# A minibinder against UPF0225 protein MPL1_11288

## The starting design and how it sat

The starting design was a 76-residue minibinder that laid two helices against its target, the UPF0225 protein MPL1_11288 from Pseudomonadota. All structures and effects described here were computed from models of the interface, not measured.

Target sequence: MTDFACPCLSGRHYQHCCQPLHDGLPAQNAESLMRSRYCAFALGKTDYLLETLAPAMRQSDDREQLQQTIEQTQWLGLQVLESSFDGNDEATVEFVAWYQDTPLGQLHERSRFCKIEQRWYYLDGVMLKPIKPERNSLCFCGSGQKFKRCHGR

Starting design: MIKFKYFKEFLKKHKHLLFLLSVSQIRQFLIYRFEWIGSDDIKEELEELKKMSLKEFKKFLKKYAKIKFRDKDENQ

This is the structural model for those sequences.
């Protein structure tokens, strides 16, 4: 199969980044889980998204709703801004997920994760104020172009 | 009288993103999105949205958006 840059924008190829997690390997930390969930949205891995929701957070219509998001959202990039681990079983990851919209779409979230029996799960999160990309910084999409010459054009 | 034209249009267009969010998360997302857009056209609606209680906003969502949202803290 063709290897390709991981959609989570870790800088690694998918087969060496999120694919092992999608195939069943436990995430080593909450950031890896969060990146793998972003990647699952981008690649349409609905079962993975269901399995990585904390059991207490699951609802009966989650599959249908997740599939609609996958089908109707074009994800453009991911920026992980901060990770924090309490040294036990809880962690947070602050990130910005960019999506196609007019004007440009942004979900800035600080998400909570918990570890249960050696596996990390997504709990919930809070929405944070949007971040304005700097014109001369590299674009969030991983193209290697400055923002002003890519998605800020 | 505020008609909420822009909020109704946004909710209709983005229903597929909102079902993963609680009422409070949807409210915060809308506030931040409209502040991000920043046009004078939406400023009046944004200020009225900021004045709504969470209870009022929940009723607004049910009436105009007819979307599913997460309400996990209400399982009493």
């Amino acid at each position: 199969m063709t290897d390709f840059a991981c959609p989570c924008l870790s800088g690694r190829h998918y087969q060496h980044c999120c694919q092992p997690l999608h195939d069943g390997l436990p995430a080593q930390n909450a950031e890896s889980l969060m990146r793998s969930r972003y990647c699952a949205f981008a690649l349409g891995k609905t079962d993975y998204l269901l399995e990585t929701l904390a059991p207490a957070m699951r609802q009966s219509d989650d599959r249908e709703q997740l599939q609609q998001t996958i089908e109707q959202t074009q994800w453009l990039g991911l920026q992980v801004l901060e990770s924090s681990f309490d040294g036990n079983d809880e962690a947070t990851v602050e990130f910005v997920a960019w999506y196609q919209d007019t004007p440009l779409g942004q979900l800035h979230e600080r998400s909570r994760f918990c570890k249960i029996e050696q596996r990390w799960y997504y709990l919930d999160g809070v929405m944070l104020k949007p971040i304005k990309p700097e014109r001369n910084s590299l674009c969030f999409c991983g193209s290697g172009q400055k923002f002003k010459r890519c998605h800020g054009r | 009288m505020i008609k909420f034209k822009y909020f109704k249009e946004f909710l209709k267009k983005h229903k597929h993103l909102l079902f993963l969010l609680s009422v409070s998360q949807i409210r915060q997302f809308l506030i931040y999105r409209f502040e991000w857009i920043g046009s004078d056209d939406i400023k009046e609606e944004l200020e009225e949205l900021k004045k709504m209680s969470l209870k009022e906003f929940k009723k607004f969502l049910k009436k105009y958006a007819k979307i599913k949202f997460r309400d996990k803290d209400e399982n009493q």

Binder helix 1 ran from target D101 to a helical patch around target F41, L66 and T69. Helix 2 lay across target strands and loops, including P103, L107 and the stretch from G125 to K132. The binder's C-terminal loop reached the target between A56 and D62.

Each round made one substitution in the baseline, the best design up to that point. Substituted residues are always the binder's.

## The two helices and the C-terminal loop

Round 1 made Q25->L in helix 2, where the glutamine hydrogen-bonded to the backbone of target G125. The predicted effect was strongly negative. The variant could not be placed reliably on the target, possibly because a leucine side chain cannot supply that bond.

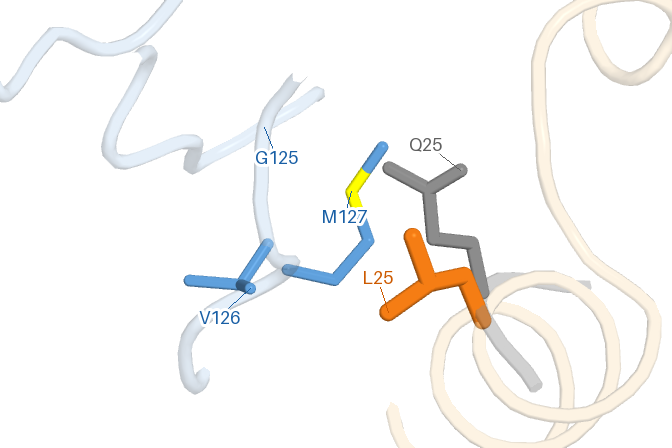
Q25->L beside target G125, V126 and M127, with the old side chain in gray, the new one in orange and target residues in blue. Dashes in these pictures mark polar contacts in a single prediction; only those that persist from model to model count as bonds in the text.

In round 2, Y6->F removed the hydroxyl from a helix 1 tyrosine that had no lasting contact with the target. Predicted binding was essentially unchanged, and the substitution was not kept. Binder F29 gained contact with target M127, but the new phenylalanine also stayed off the interface, which probably explains the indifference.

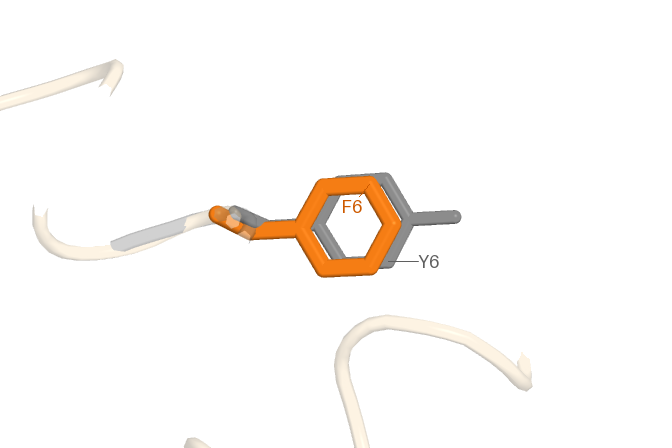
Y6->F, with no target residue near enough to be drawn.

Round 3 tried L17->I at a helix 1 leucine that rested against target T73 and Y99. This was expected to neither help nor hurt, so leucine stayed. Isoleucine held both contacts and added target L107, while binder K13 and K68 lost their salt bridges. The gains and losses may have cancelled.

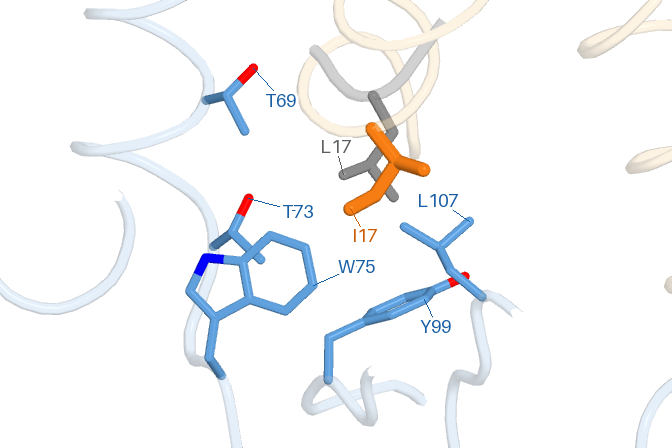
L17->I among target T69, T73, W75, Y99 and L107.

In the C-terminal loop, K72->H (round 4) replaced a lysine that hydrogen-bonded to the backbone of target A56 and touched target M57 and Q59. The predicted effect was neutral, and the baseline stood. Histidine retained only the M57 contact, suggesting that the other two contributed little.

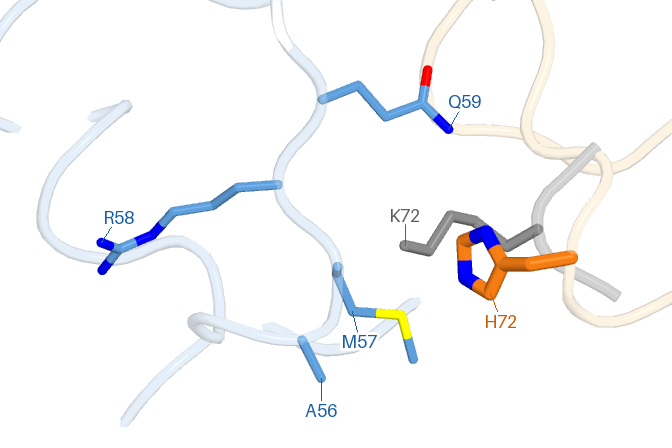
K72->H next to target A56, M57, R58 and Q59.

Round 5 replaced the same lysine, beside target A56, M57 and Q59, with K72->M. The variant was predicted to bind about as well and was set aside. Methionine likewise touched only M57, so a positive charge seemed dispensable here.

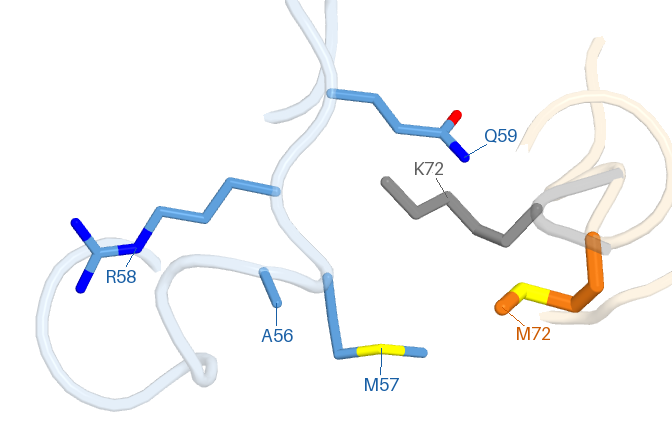
K72->M alongside target residues A56 to Q59.

Round 6 made Y32->F in helix 2, where the ring lay along target L128, K129 and P130. No real change in binding was predicted, and tyrosine remained. Phenylalanine covered the same residues, implying that the hydroxyl added little to this packing.

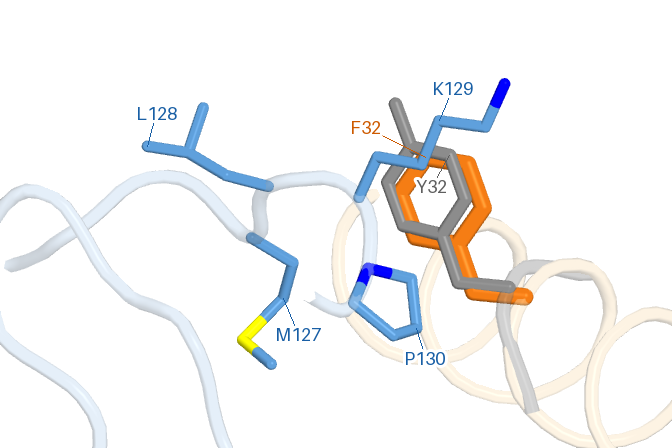
Y32->F against target M127, L128, K129 and P130.

With L17->E, round 7 put a carboxylate where leucine had met target T73 and Y99. It was predicted to impair binding and was dropped. No dependable binding geometry emerged. One plausible reason is the cost of stripping water from a charge at a site that accepted the nonpolar leucine and isoleucine.

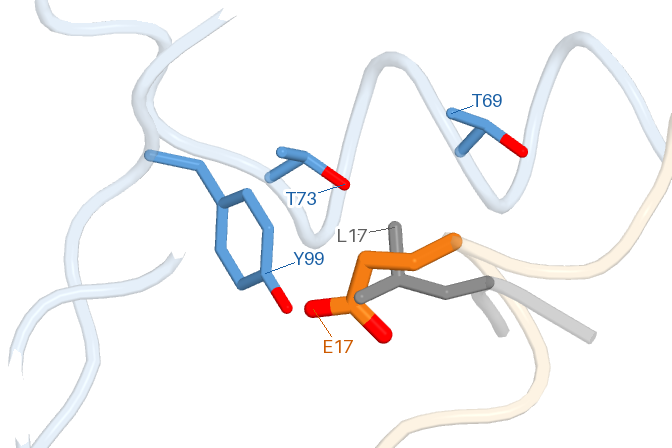
L17->E near target T69, T73 and Y99.

## Around the target's Q65–Q72 helix, P103 loop and M127

Round 8 introduced F19->K in helix 1, whose phenylalanine had leaned on target Q65 and L66. The variant was predicted to bind better and became the baseline. Lysine stayed against Q65 and hydrogen-bonded to target Q68, while binder H14 picked up target Y99. A flexible side chain with a polar tip probably suited this glutamine-rich surface better than a ring did.

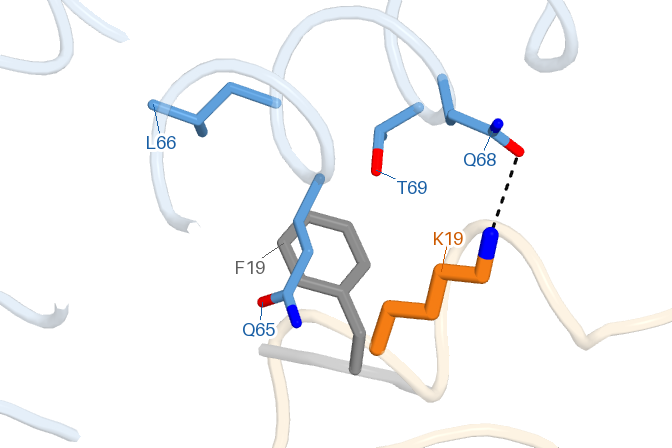
F19->K facing target Q65, L66, Q68 and T69.

In round 9, R33->P replaced a helix 2 arginine that formed a salt bridge with target D101, touched target P103 and hydrogen-bonded to the backbone of target P103 and L104. This was predicted to diminish binding sharply, and arginine stayed. The model gave no trustworthy placement. Proline cannot make those polar bonds and tends to break helices, and either could have contributed.

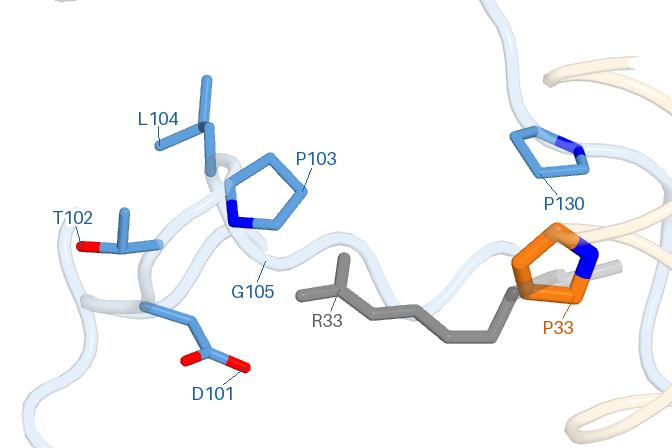
R33->P by target residues D101 to G105 and P130.

Round 10 tested H16->S in helix 1. The histidine had lain against target T69, Q72 and T73, with hydrogen bonds to each. The predicted effect was positive, and serine joined K19 in the baseline. It touched target Q68 and hydrogen-bonded to T69 and Q72. The backbone of binder L17 also bonded to T69, and binder K19 formed a salt bridge with target D61. The smaller side chain may have let helix 1 settle closer to the target.

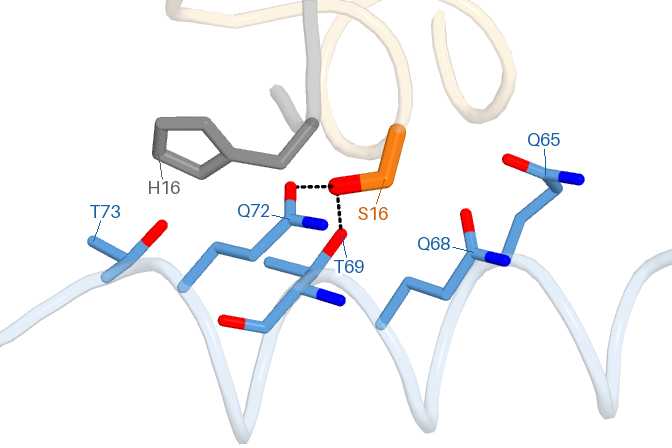
H16->S among target Q65, Q68, T69, Q72 and T73.

Round 11 made L21->F in the loop after helix 1, where leucine touched target M127. It was predicted to boost binding and was carried forward with K19 and S16. The ring reached target L107 as well as M127, binder F29 gained contact with both, and binder L17 met target W75. The larger side chain likely filled out a shared hydrophobic cluster.

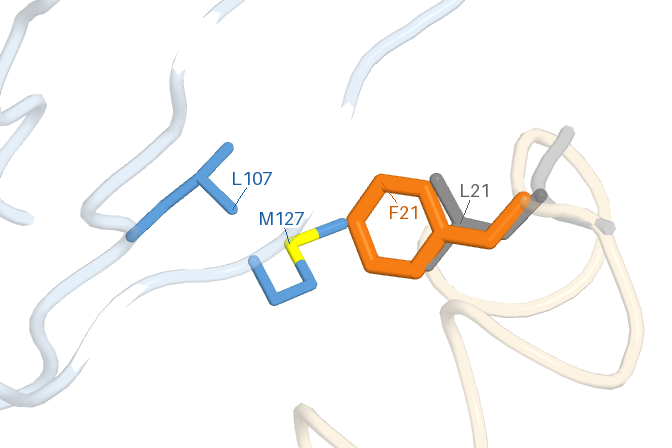
L21->F with target L107 and M127.

## The helix faces toward target D101, P103, F41 and T69

In round 12, R33->Y put an aromatic ring in place of the arginine that bonded to target D101 and the target's P103–L104 backbone. The variant was predicted to bind far worse and was discarded. Tyrosine only grazed P103, and the binder shifted on the target. A neutral, rigid ring apparently could not stand in for arginine's charge and multiple hydrogen-bond donors.

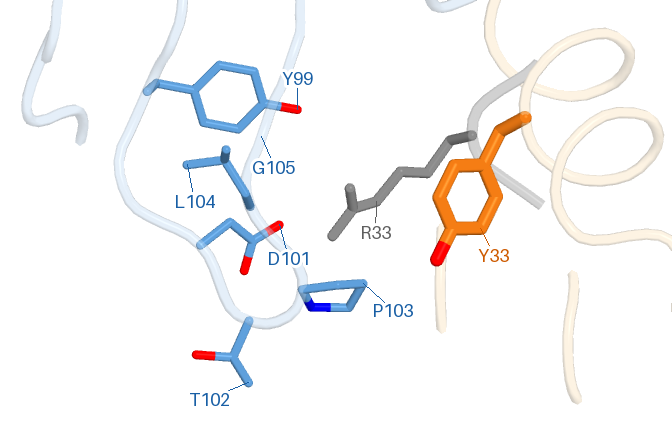
R33->Y beside target Y99 and residues D101 to G105.

Round 13 shortened a helix 1 side chain with L20->V. The leucine had nestled among target F41, Q65, L66 and T69. The change was expected to hurt badly and was not adopted. Valine lost F41 and merely brushed the others, so it was probably too short to fill this site.

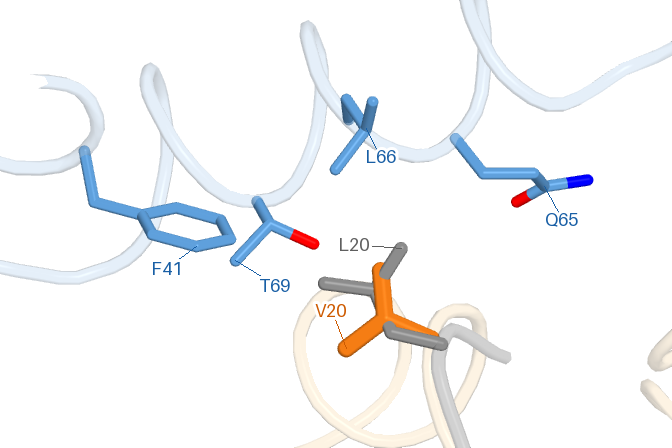
L20->V surrounded by target F41, Q65, L66 and T69.

F10->A, in round 14, removed a helix 1 ring that only skimmed target Y99 and D101. Predicted binding held about level, leaving the baseline as it was. Alanine had no persistent target contact, and contacts elsewhere were both gained and lost. The ring seemed to add little directly to the interface.

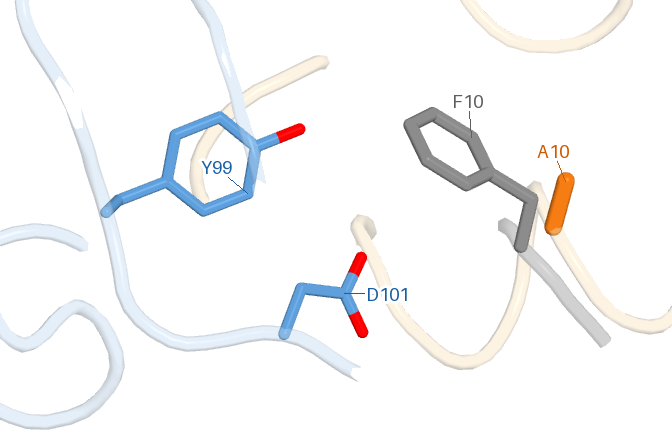
F10->A near target Y99 and D101.

Round 15 tried R33->V, exchanging the arginine that engaged target D101, P103 and L104 for a short nonpolar residue. The predicted effect was negative, and valine was rejected. It made just a glancing contact with target Y99, presumably lacking both the reach and the polarity to hold the loop.

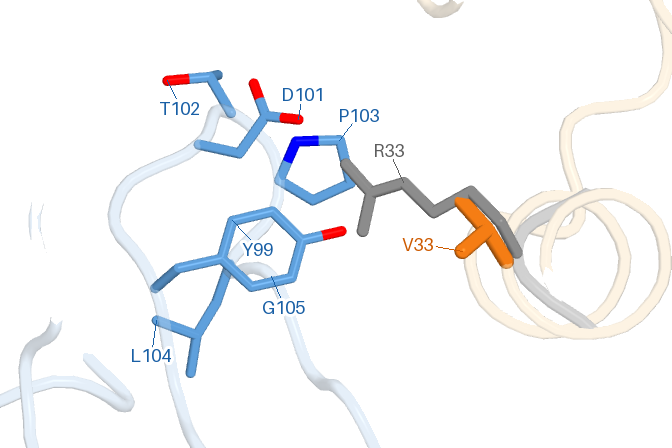
R33->V opposite target Y99 and residues D101 to G105.

In round 16, S16->Q lengthened the residue that touched target Q68 and hydrogen-bonded to target T69 and Q72. This was predicted to impair binding, so serine stayed. Glutamine kept its main-chain bond to T69 and lay against T69 and Q72, but the hydrogen bond to Q72 was gone. So were the links from binder L17's backbone to target T69 and from binder K19 to target D61. As with histidine, extra bulk may have held helix 1 away.

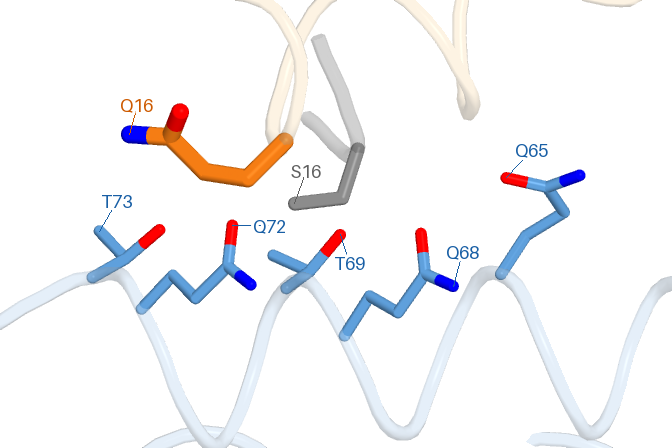
S16->Q facing target Q65, Q68, T69, Q72 and T73.

Round 17 made R33->M, offering a long but uncharged side chain where arginine bonded to target D101, P103 and L104. It was expected to hurt and was not retained. Methionine rested on target P130 instead of those residues, suggesting that length alone could not replace arginine's polar end.

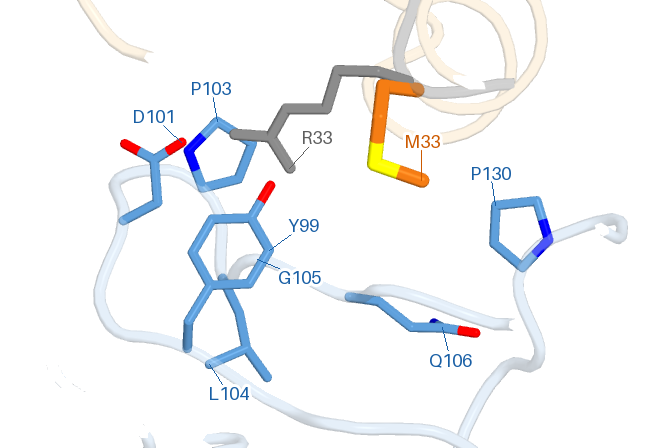
R33->M with target residues including D101, P103, L104 and P130.

In round 18, I37->F enlarged a helix 2 residue that sat against target P103. The variant was predicted to bind worse, and isoleucine was kept. Phenylalanine touched the same proline, so the contacts did not explain the loss.

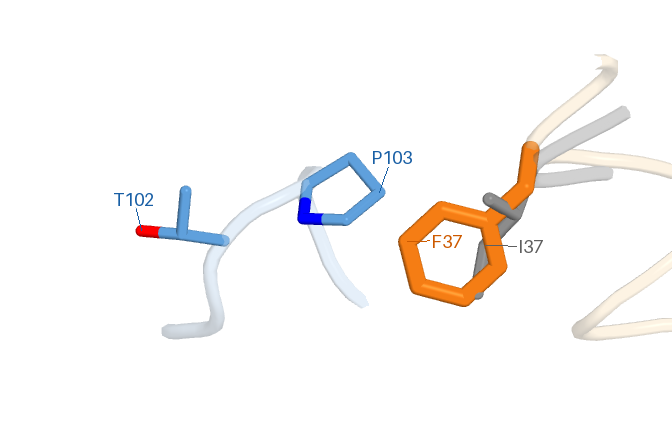
I37->F next to target T102 and P103.

## The interface as a whole

The best design carried F19->K + H16->S + L21->F. It was predicted to bind far better than the starting design, and its interface was modelled with confidence.

Final design: MIKFKYFKEFLKKHKSLLKLFSVSQIRQFLIYRFEWIGSDDIKEELEELKKMSLKEFKKFLKKYAKIKFRDKDENQ

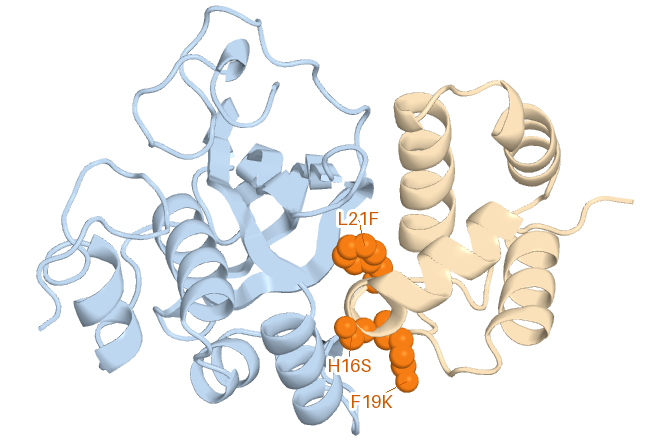
The whole final complex, with the target in pale blue, the binder in pale orange and the side chains that differ from the start as orange spheres.

The predictions favored a hydrophobic center flanked by polar anchors. In the center, they preferred leucine at binder position 20, long enough to reach target F41, and phenylalanine at 21, over target L107 and M127. Position 17 accepted leucine or isoleucine, and 32 accepted tyrosine or phenylalanine.

Among the binder's polar positions, arginine at 33, paired with target D101 and the neighboring backbone, outdid every replacement tried. Glutamine was favored at 25, facing the backbone of target G125. Along the target's Q65–Q72 helix, the models preferred a small hydrogen-bonding serine at 16 and a flexible lysine at 19. Binder positions 6, 10 and 72 were indifferent to the substitutions tested.

The predictions argued against a negative charge at binder position 17, bulkier side chains at 16, a shorter one at 20, leucine at 25, uncharged residues at 33 and phenylalanine at 37.